# Side Chain by Side Chain: A Nanobody for a Pierini Chemosensory Protein

The target, a chemosensory protein from Pierini: MKLLLLSSLLVAAVAHKCGYFTTADDHYDVAALLKDPVQVKYHMDCFVGRRICEPFSFSYKKNMPEAIPTACLRCTDGQKHMWNIFLNGLKKDYPTEYLAFQQKYDRHHIFLDDLMKAVKDY

The starting nanobody, numbered sequentially like the target: QVQLQESGGGLVQAGGSLRLSCAASGSVSIYVSTDWDRQAPGKQRELVATISRNGRSRYADSVKGRFTISRDNAKNTVYLQMNSLKPEDTAVYYCNARAFVQPGVSYNYWGQGTQVTVSS

Predicted structure:
Amino acid sequence: MKLLLLSSLLVAAVAHKCGYFTTADDHYDVAALLKDPVQVKYHMDCFVGRRICEPFSFSYKKNMPEAIPTACLRCTDGQKHMWNIFLNGLKKDYPTEYLAFQQKYDRHHIFLDDLMKAVKDY
Amino acid sequence: QVQLQESGGGLVQAGGSLRLSCAASGSVSIYVSTDWDRQAPGKQRELVATISRNGRSRYADSVKGRFTISRDNAKNTVYLQMNSLKPEDTAVYYCNARAFVQPGVSYNYWGQGTQVTVSS
């Protein structure tokens, strides 16, 4: 039992030493955002490169090239919650935008499902 | 910093099998995916198979059911098992790995390629 606890603590310590992603707000209300298609388009245009990002949207976009293929290895709990709400809501209610997001960040369709699994309980 | 070494190519009769290996060495923080591509003479390079760090895979339609990509995390090696080989599978096969060598810094690394020749 002590060895297993030490192994778990060691993994957590390595994650902290590598640092977590930063964002403008780890607790931004993504559910409210998803109810407003104009705001969804505004942020998605930044995320998929249809426009130049303003500082708020860029604070999330900058992390996506690493967060997606690593299944959020360096995400805070708040960031995992935002990913959970964002991906599920986008896939359900904005399928054209979900496809565009997938084409930019996961063109072979091998990362996003694992990311959704990794954040599902946050 | 990362080096990939392919092995396992060669000459084989149609209907035969080969197993390609792509062994990775060097310092990385994380490997996130590995692809096998191929390029036949006079043709464009094409994706054959891809595998994520978590074992999710995808195959080109032309090889589905015949080829299997797999990984051995302990050996840091990705394999391509090629069964029921056809003359149309003749190509140079390349492995390509995407890895983060430090947080926030990723690269795609390529092997030198290994020749697979399938005779009638």

Every structure and binding effect here is a computed prediction, and none has been measured.

## 1. D35W and P103L

The binder's D35, in CDR1, has no lasting target contact, while its P103, in CDR3, rests against target C18 and R74. How do D35W and P103L change binding?

Result: They sharply erode predicted binding. No reliable bound structure emerges. Both add bulk, but either could be responsible, and the starting design remains the current lead.

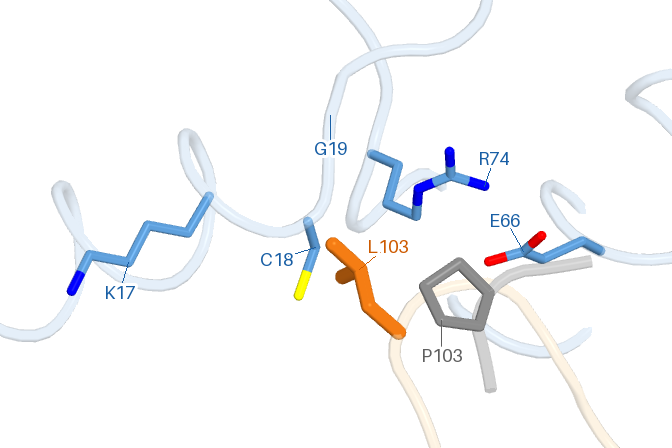
P103L overlaid on the earlier pose near target C18, E66 and R74, with the old side chain gray, the new one orange and target residues blue. Throughout, dashed lines are the polar contacts of just the one model drawn; the text goes by what most predictions agree on, which may be fewer bonds.

## 2. R56S, R58P and F100D

In CDR2, R56 touches target I110 and forms a salt bridge with D114, while R58 meets target H108 and H109, hydrogen-bonding to the H108 backbone. CDR3's F100 lies against target E66 and T70. What should we expect from R56S, R58P and F100D?

Result: Much weaker predicted binding. The mutant has no trustworthy pose. Losing the salt bridge and placing an acid near target E66 are both plausible costs.

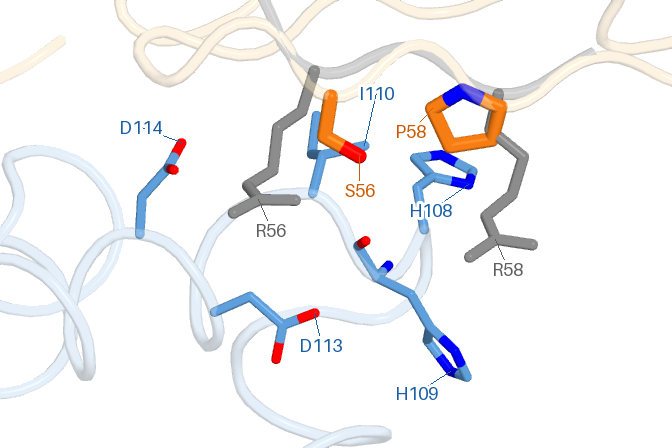
R56S and R58P overlaid on the earlier pose, beside target H108, H109, I110 and D114.

## 3. V32P

CDR1's V32 sits against target P69 and F111. What is the effect of V32P?

Result: Negative, and strongly so in the model. No dependable pose is found. Proline restricts the backbone, which may not suit the loop as it stands.

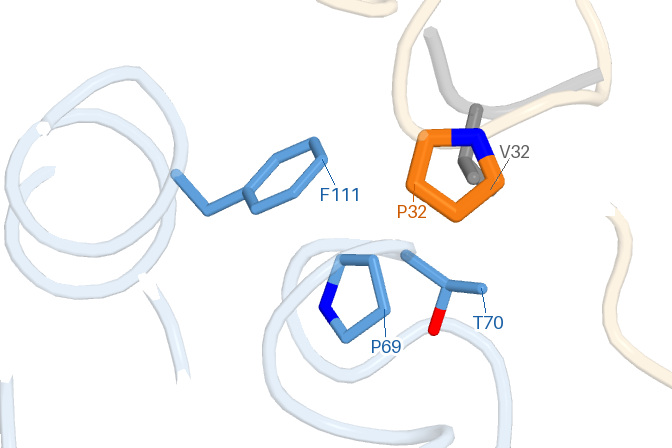
V32P overlaid on the earlier pose, near target P69, T70 and F111.

## 4. D35E, T50I and F100W

The binder's D35 makes no regular contact, T50 in CDR2 touches target H108 and I110, and F100 meets target E66 and T70. If built, would the D35E, T50I, F100W mutant beat the current lead?

Result: Probably not; it is predicted to fall far short. All three side chains grow, but without a credible pose their effects cannot be separated.

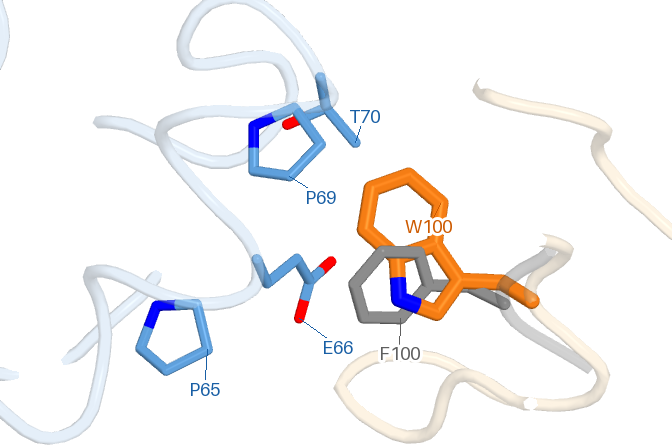
F100W beside target P65, E66, P69 and T70.

## 5. D35T, R56G and R58G

The binder's D35 holds no steady contact, whereas R56 and R58 reach target H108 through I110, and D114. Do D35T, R56G and R58G reduce binding?

Result: Yes, predicted binding drops steeply, with no convincing pose. Glycines cannot supply the arginines' contacts and may loosen CDR2, though D35T could also contribute.

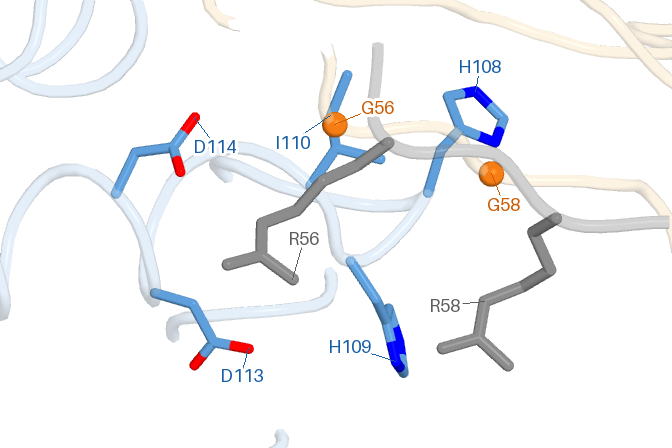
R56G and R58G near target H108, H109, I110 and D114.

## 6. R53V

CDR2's R53 only grazes target P69 and T70. Does R53V bring stronger binding?

Result: No, modelled binding weakens. Valine keeps no steady contact, and the hydrogen bond from binder R58 to target H108 disappears, hinting that R53 helps position its loop.

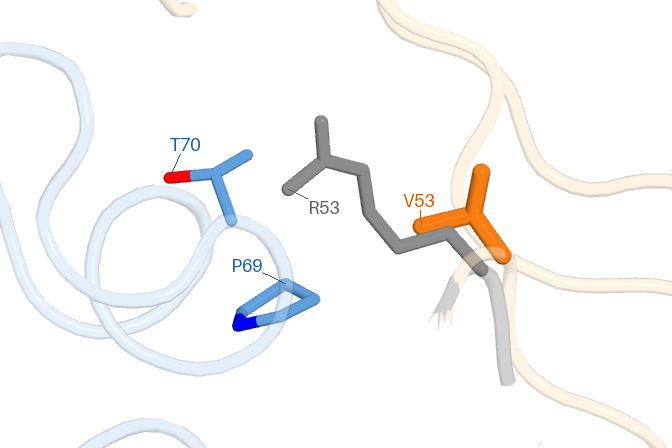
R53V near target P69 and T70.

## 7. R53N

R53N puts a short polar residue in place of the same arginine, which brushes target P69 and T70. How does binding change?

Result: It erodes in the prediction. Asparagine also lacks a lasting contact. Arginine's reach or charge may matter, though its faint contacts explain little.

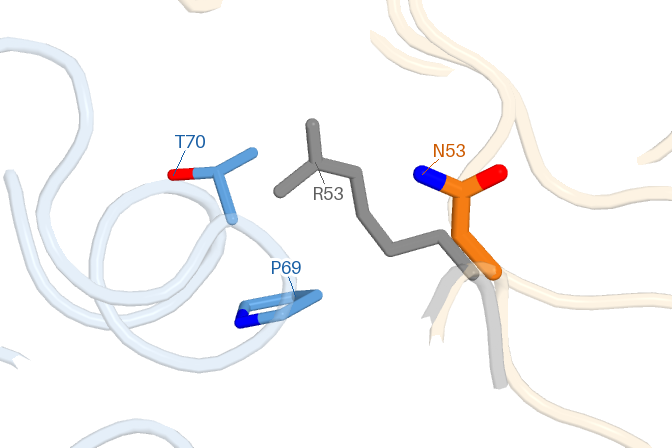
R53N near target P69 and T70.

## 8. S52R

CDR2's small S52 nestles against target I110 and F111. What is the expected effect of S52R?

Result: It is expected to diminish binding greatly. No reliable pose remains, perhaps because a long, charged side chain cannot fit against these hydrophobic residues.

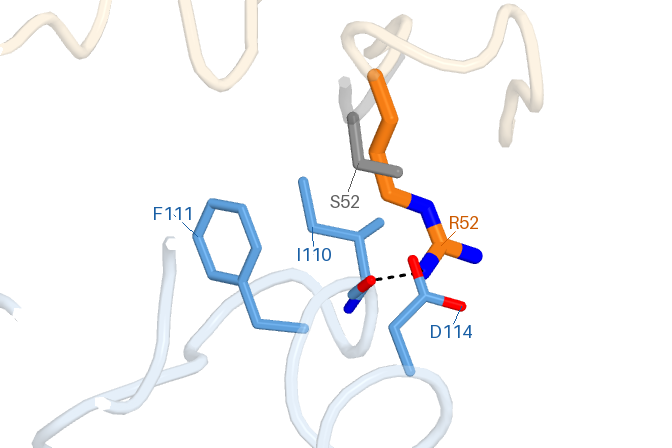
S52R beside target I110, F111 and D114.

## 9. S29F, V32P and R58K

CDR1's S29 has no regular contact, V32 touches target P69 and F111, and R58 engages target H108 and H109. What is the net effect of S29F, V32P and R58K?

Result: Positive, by prediction, and this mutant becomes the current lead. F29 reaches target L73 and R74, P32 keeps valine's partners, and binder I30 now meets target T70. K58 loses the hydrogen bond and only skims H108.

The added CDR1 contacts may outweigh that loss, though no substitution can claim the credit alone. V32P fared badly by itself, so its effect seems to depend on context.

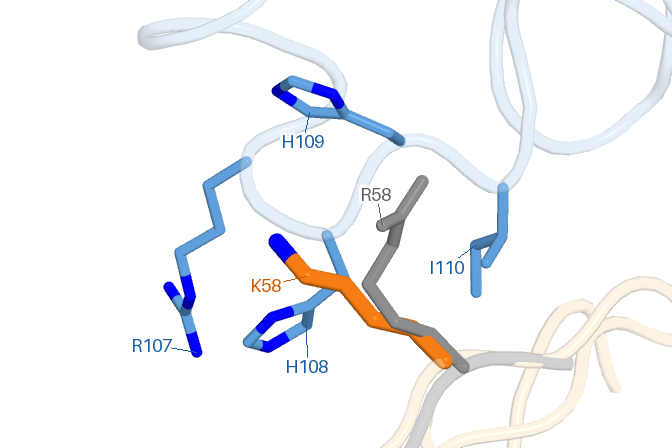
R58K beside target R107, H108, H109 and I110.

## 10. S33E and P103G

CDR1's S33 touches target F111, and binder P103 rests on target R74. Would a mutant with S33E and P103G outdo the current lead?

Result: Probably not; the model puts it far behind, without a dependable pose. A charge against F111 or a floppier CDR3 could each be costly.

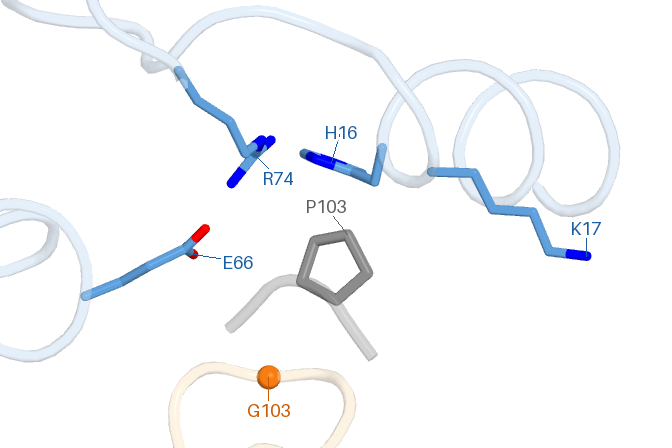
P103G overlaid on the earlier pose, near target K17, E66 and R74.

## 11. Q102R

CDR3's Q102 has no persistent target contact. Does Q102R reduce binding?

Result: No, predicted binding increases, and R102 joins the current lead. The arginine makes no steady contact either, so direct contacts do not explain the gain.

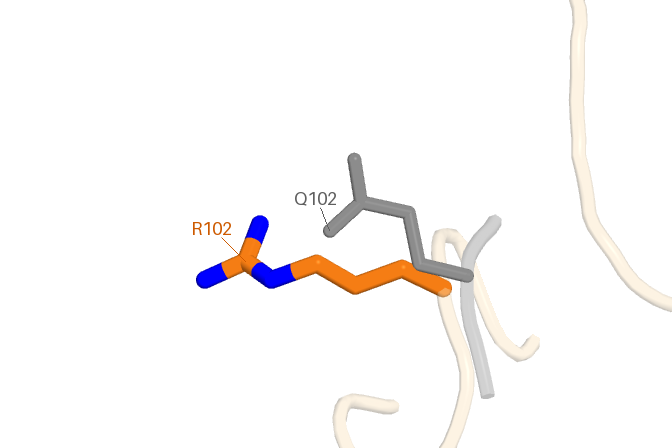
Q102R, with no target residue close enough to draw.

## 12. F29D and R53I

The binder's F29 now lies against target V14, C18, L73 and R74, while R53 has no stable contact. Do F29D and R53I strengthen binding?

Result: No, computed binding weakens greatly, and no credible pose is found. Aspartate is probably a poor match for this largely hydrophobic patch, but replacing R53 has also hurt on its own.

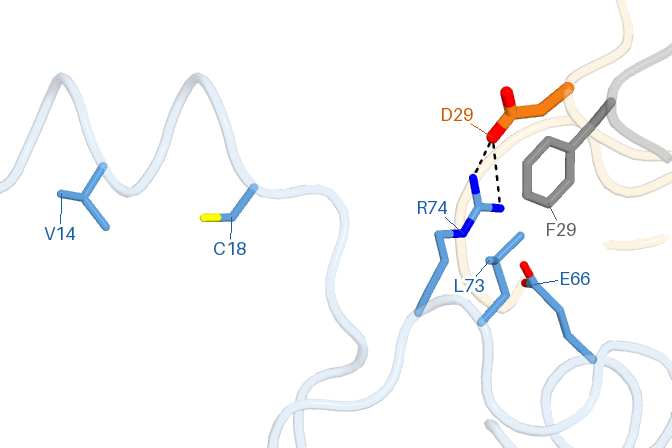
F29D among target V14, C18, L73 and R74.

## 13. F100M

In the current lead, F100 contacts E66 and P69 on a target helix. What does F100M do to binding?

Result: It badly erodes predicted binding, leaving no trustworthy pose. Flexible methionine may be unable to replace a flat, rigid ring.

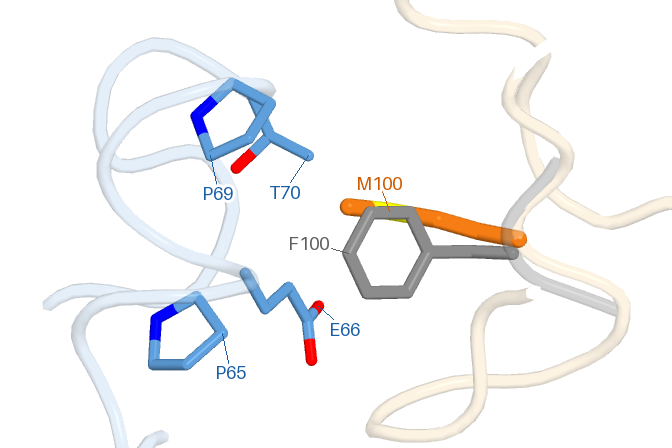
F100M beside target P65, E66, P69 and T70.

## 14. F100L

F100L trades that ring, which meets target E66 and P69, for a branched hydrophobic side chain. What effect should we expect?

Result: Binding is expected to diminish sharply. Leucine retains E66 but loses P69, suggesting that hydrophobicity alone is not enough.

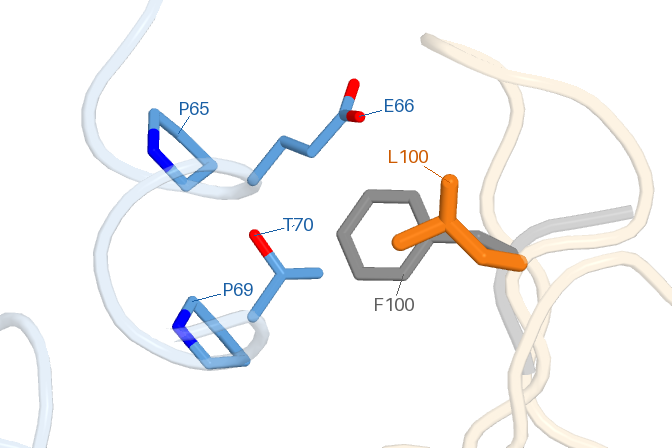
F100L beside target P65, E66, P69 and T70.

## 15. T50I

The binder's T50 touches H108 and I110 in a target loop. What is the effect of T50I alone?

Result: Positive in the model, so I50 enters the current lead. Its partners are unchanged, but swapping a hydroxyl for more hydrocarbon probably suits I110. The loss in mutant 4 may therefore reflect the accompanying substitutions or the older background.

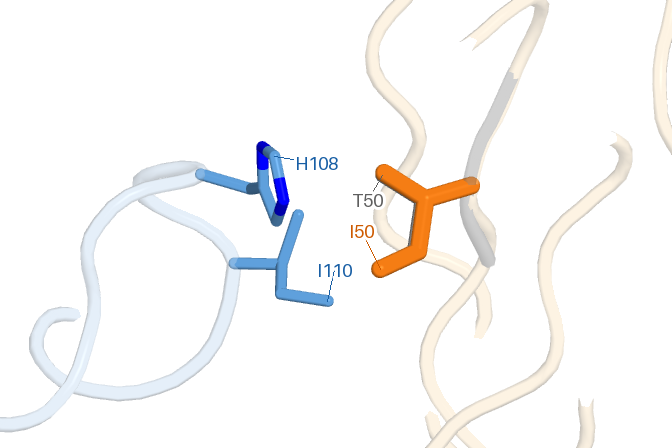
T50I beside target H108 and I110.

## 16. F100V

The binder's F100 now spans target E66, P69 and T70. Would an F100V mutant beat the current lead?

Result: Probably not; it is predicted to trail by a wide margin. Valine reaches only E66. Elsewhere, binder K58 gains target I110, while binder N54 loses its hydrogen bond to target D114. Like methionine and leucine, valine seems unable to cover the helix as phenylalanine does.

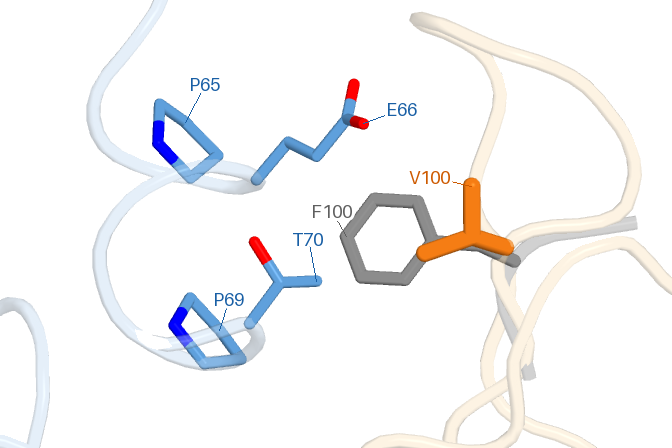
F100V beside target P65, E66, P69 and T70.

## 17. N54Y and R98F

CDR2's N54 hydrogen-bonds to target D114, and CDR3's R98 to the backbone of target P65. Do N54Y and R98F reduce binding?

Result: No, they raise predicted binding, and both pass into the current lead. Y54 lies against target A71 and D114, and F98 against P69 and F111. Binder K58 picks up target I110, while R56 loses its close fit against D114 but keeps the salt bridge. Aromatic contact apparently repays the lost hydrogen bonds, though each substitution's share is unknown.

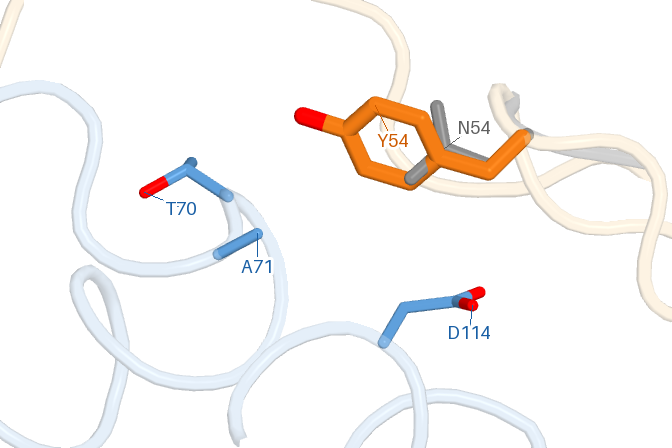
N54Y near target T70, A71 and D114.

## 18. F98T and F100K

The binder's F98 touches target P69 and F111, and F100 meets target E66 and T70. Do F98T and F100K give stronger binding?

Result: No, modelled binding weakens severely, with no reliable pose. Lysine could in principle pair with E66, but losing both rings probably costs more.

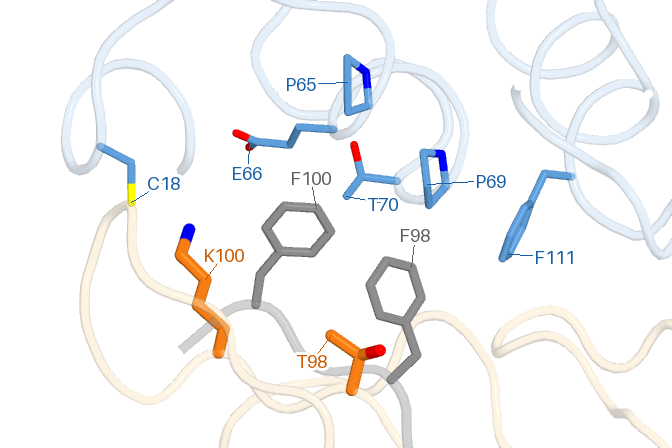
F98T and F100K overlaid on the earlier pose, near target E66, P69, T70 and F111.

## What this target wants from a binder

The best design is mutant 17, which carries S29F, V32P, T50I, N54Y, R58K, R98F and Q102R. It has a confidently modelled interface and is predicted to bind far better than the starting nanobody.

Its sequence: QVQLQESGGGLVQAGGSLRLSCAASGSVFIYPSTDWDRQAPGKQRELVAIISRYGRSKYADSVKGRFTISRDNAKNTVYLQMNSLKPEDTAVYYCNAFAFVRPGVSYNYWGQGTQVTVSS

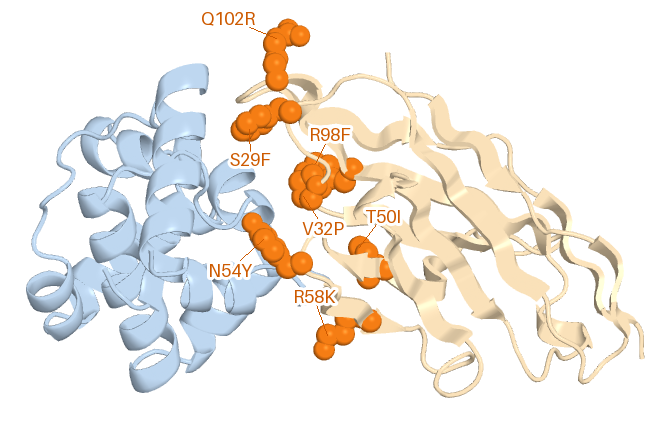
The final complex, with the target pale blue, the binder pale orange and side chains that differ from the start as orange spheres.

The predictions favor aromatic rings over the target's exposed hydrophobic surfaces. The clearest case is binder F100, against target E66 and T70, where every mutant that replaced it did much worse. Binder F29 covers target V14, C18, L73 and R74, P32 and F98 share target P69 and F111, and Y54 meets target A71 and D114. These four arrived in combinations, so their individual value is less certain.

Along the target loop from H108 to F111, the models favor hydrophobic isoleucine at binder position 50 and small serine at 52, with L47, S33 and K58 adding contacts. The remaining polar links are binder R56's salt bridge to target D114, despite the like charge of nearby K117, and binder G104's backbone hydrogen bond to target E66. Arginine is also preferred at binder positions 53 and 102, for reasons the contacts leave unclear.

The predictions argue against a non-aromatic residue at binder position 100, a bulky charged one at 52, and V32P on its own. More tentatively, since these changes came only in groups, they discourage acids at 29 or 33, stripping the side chains from 56 and 58, and replacing D35 or P103.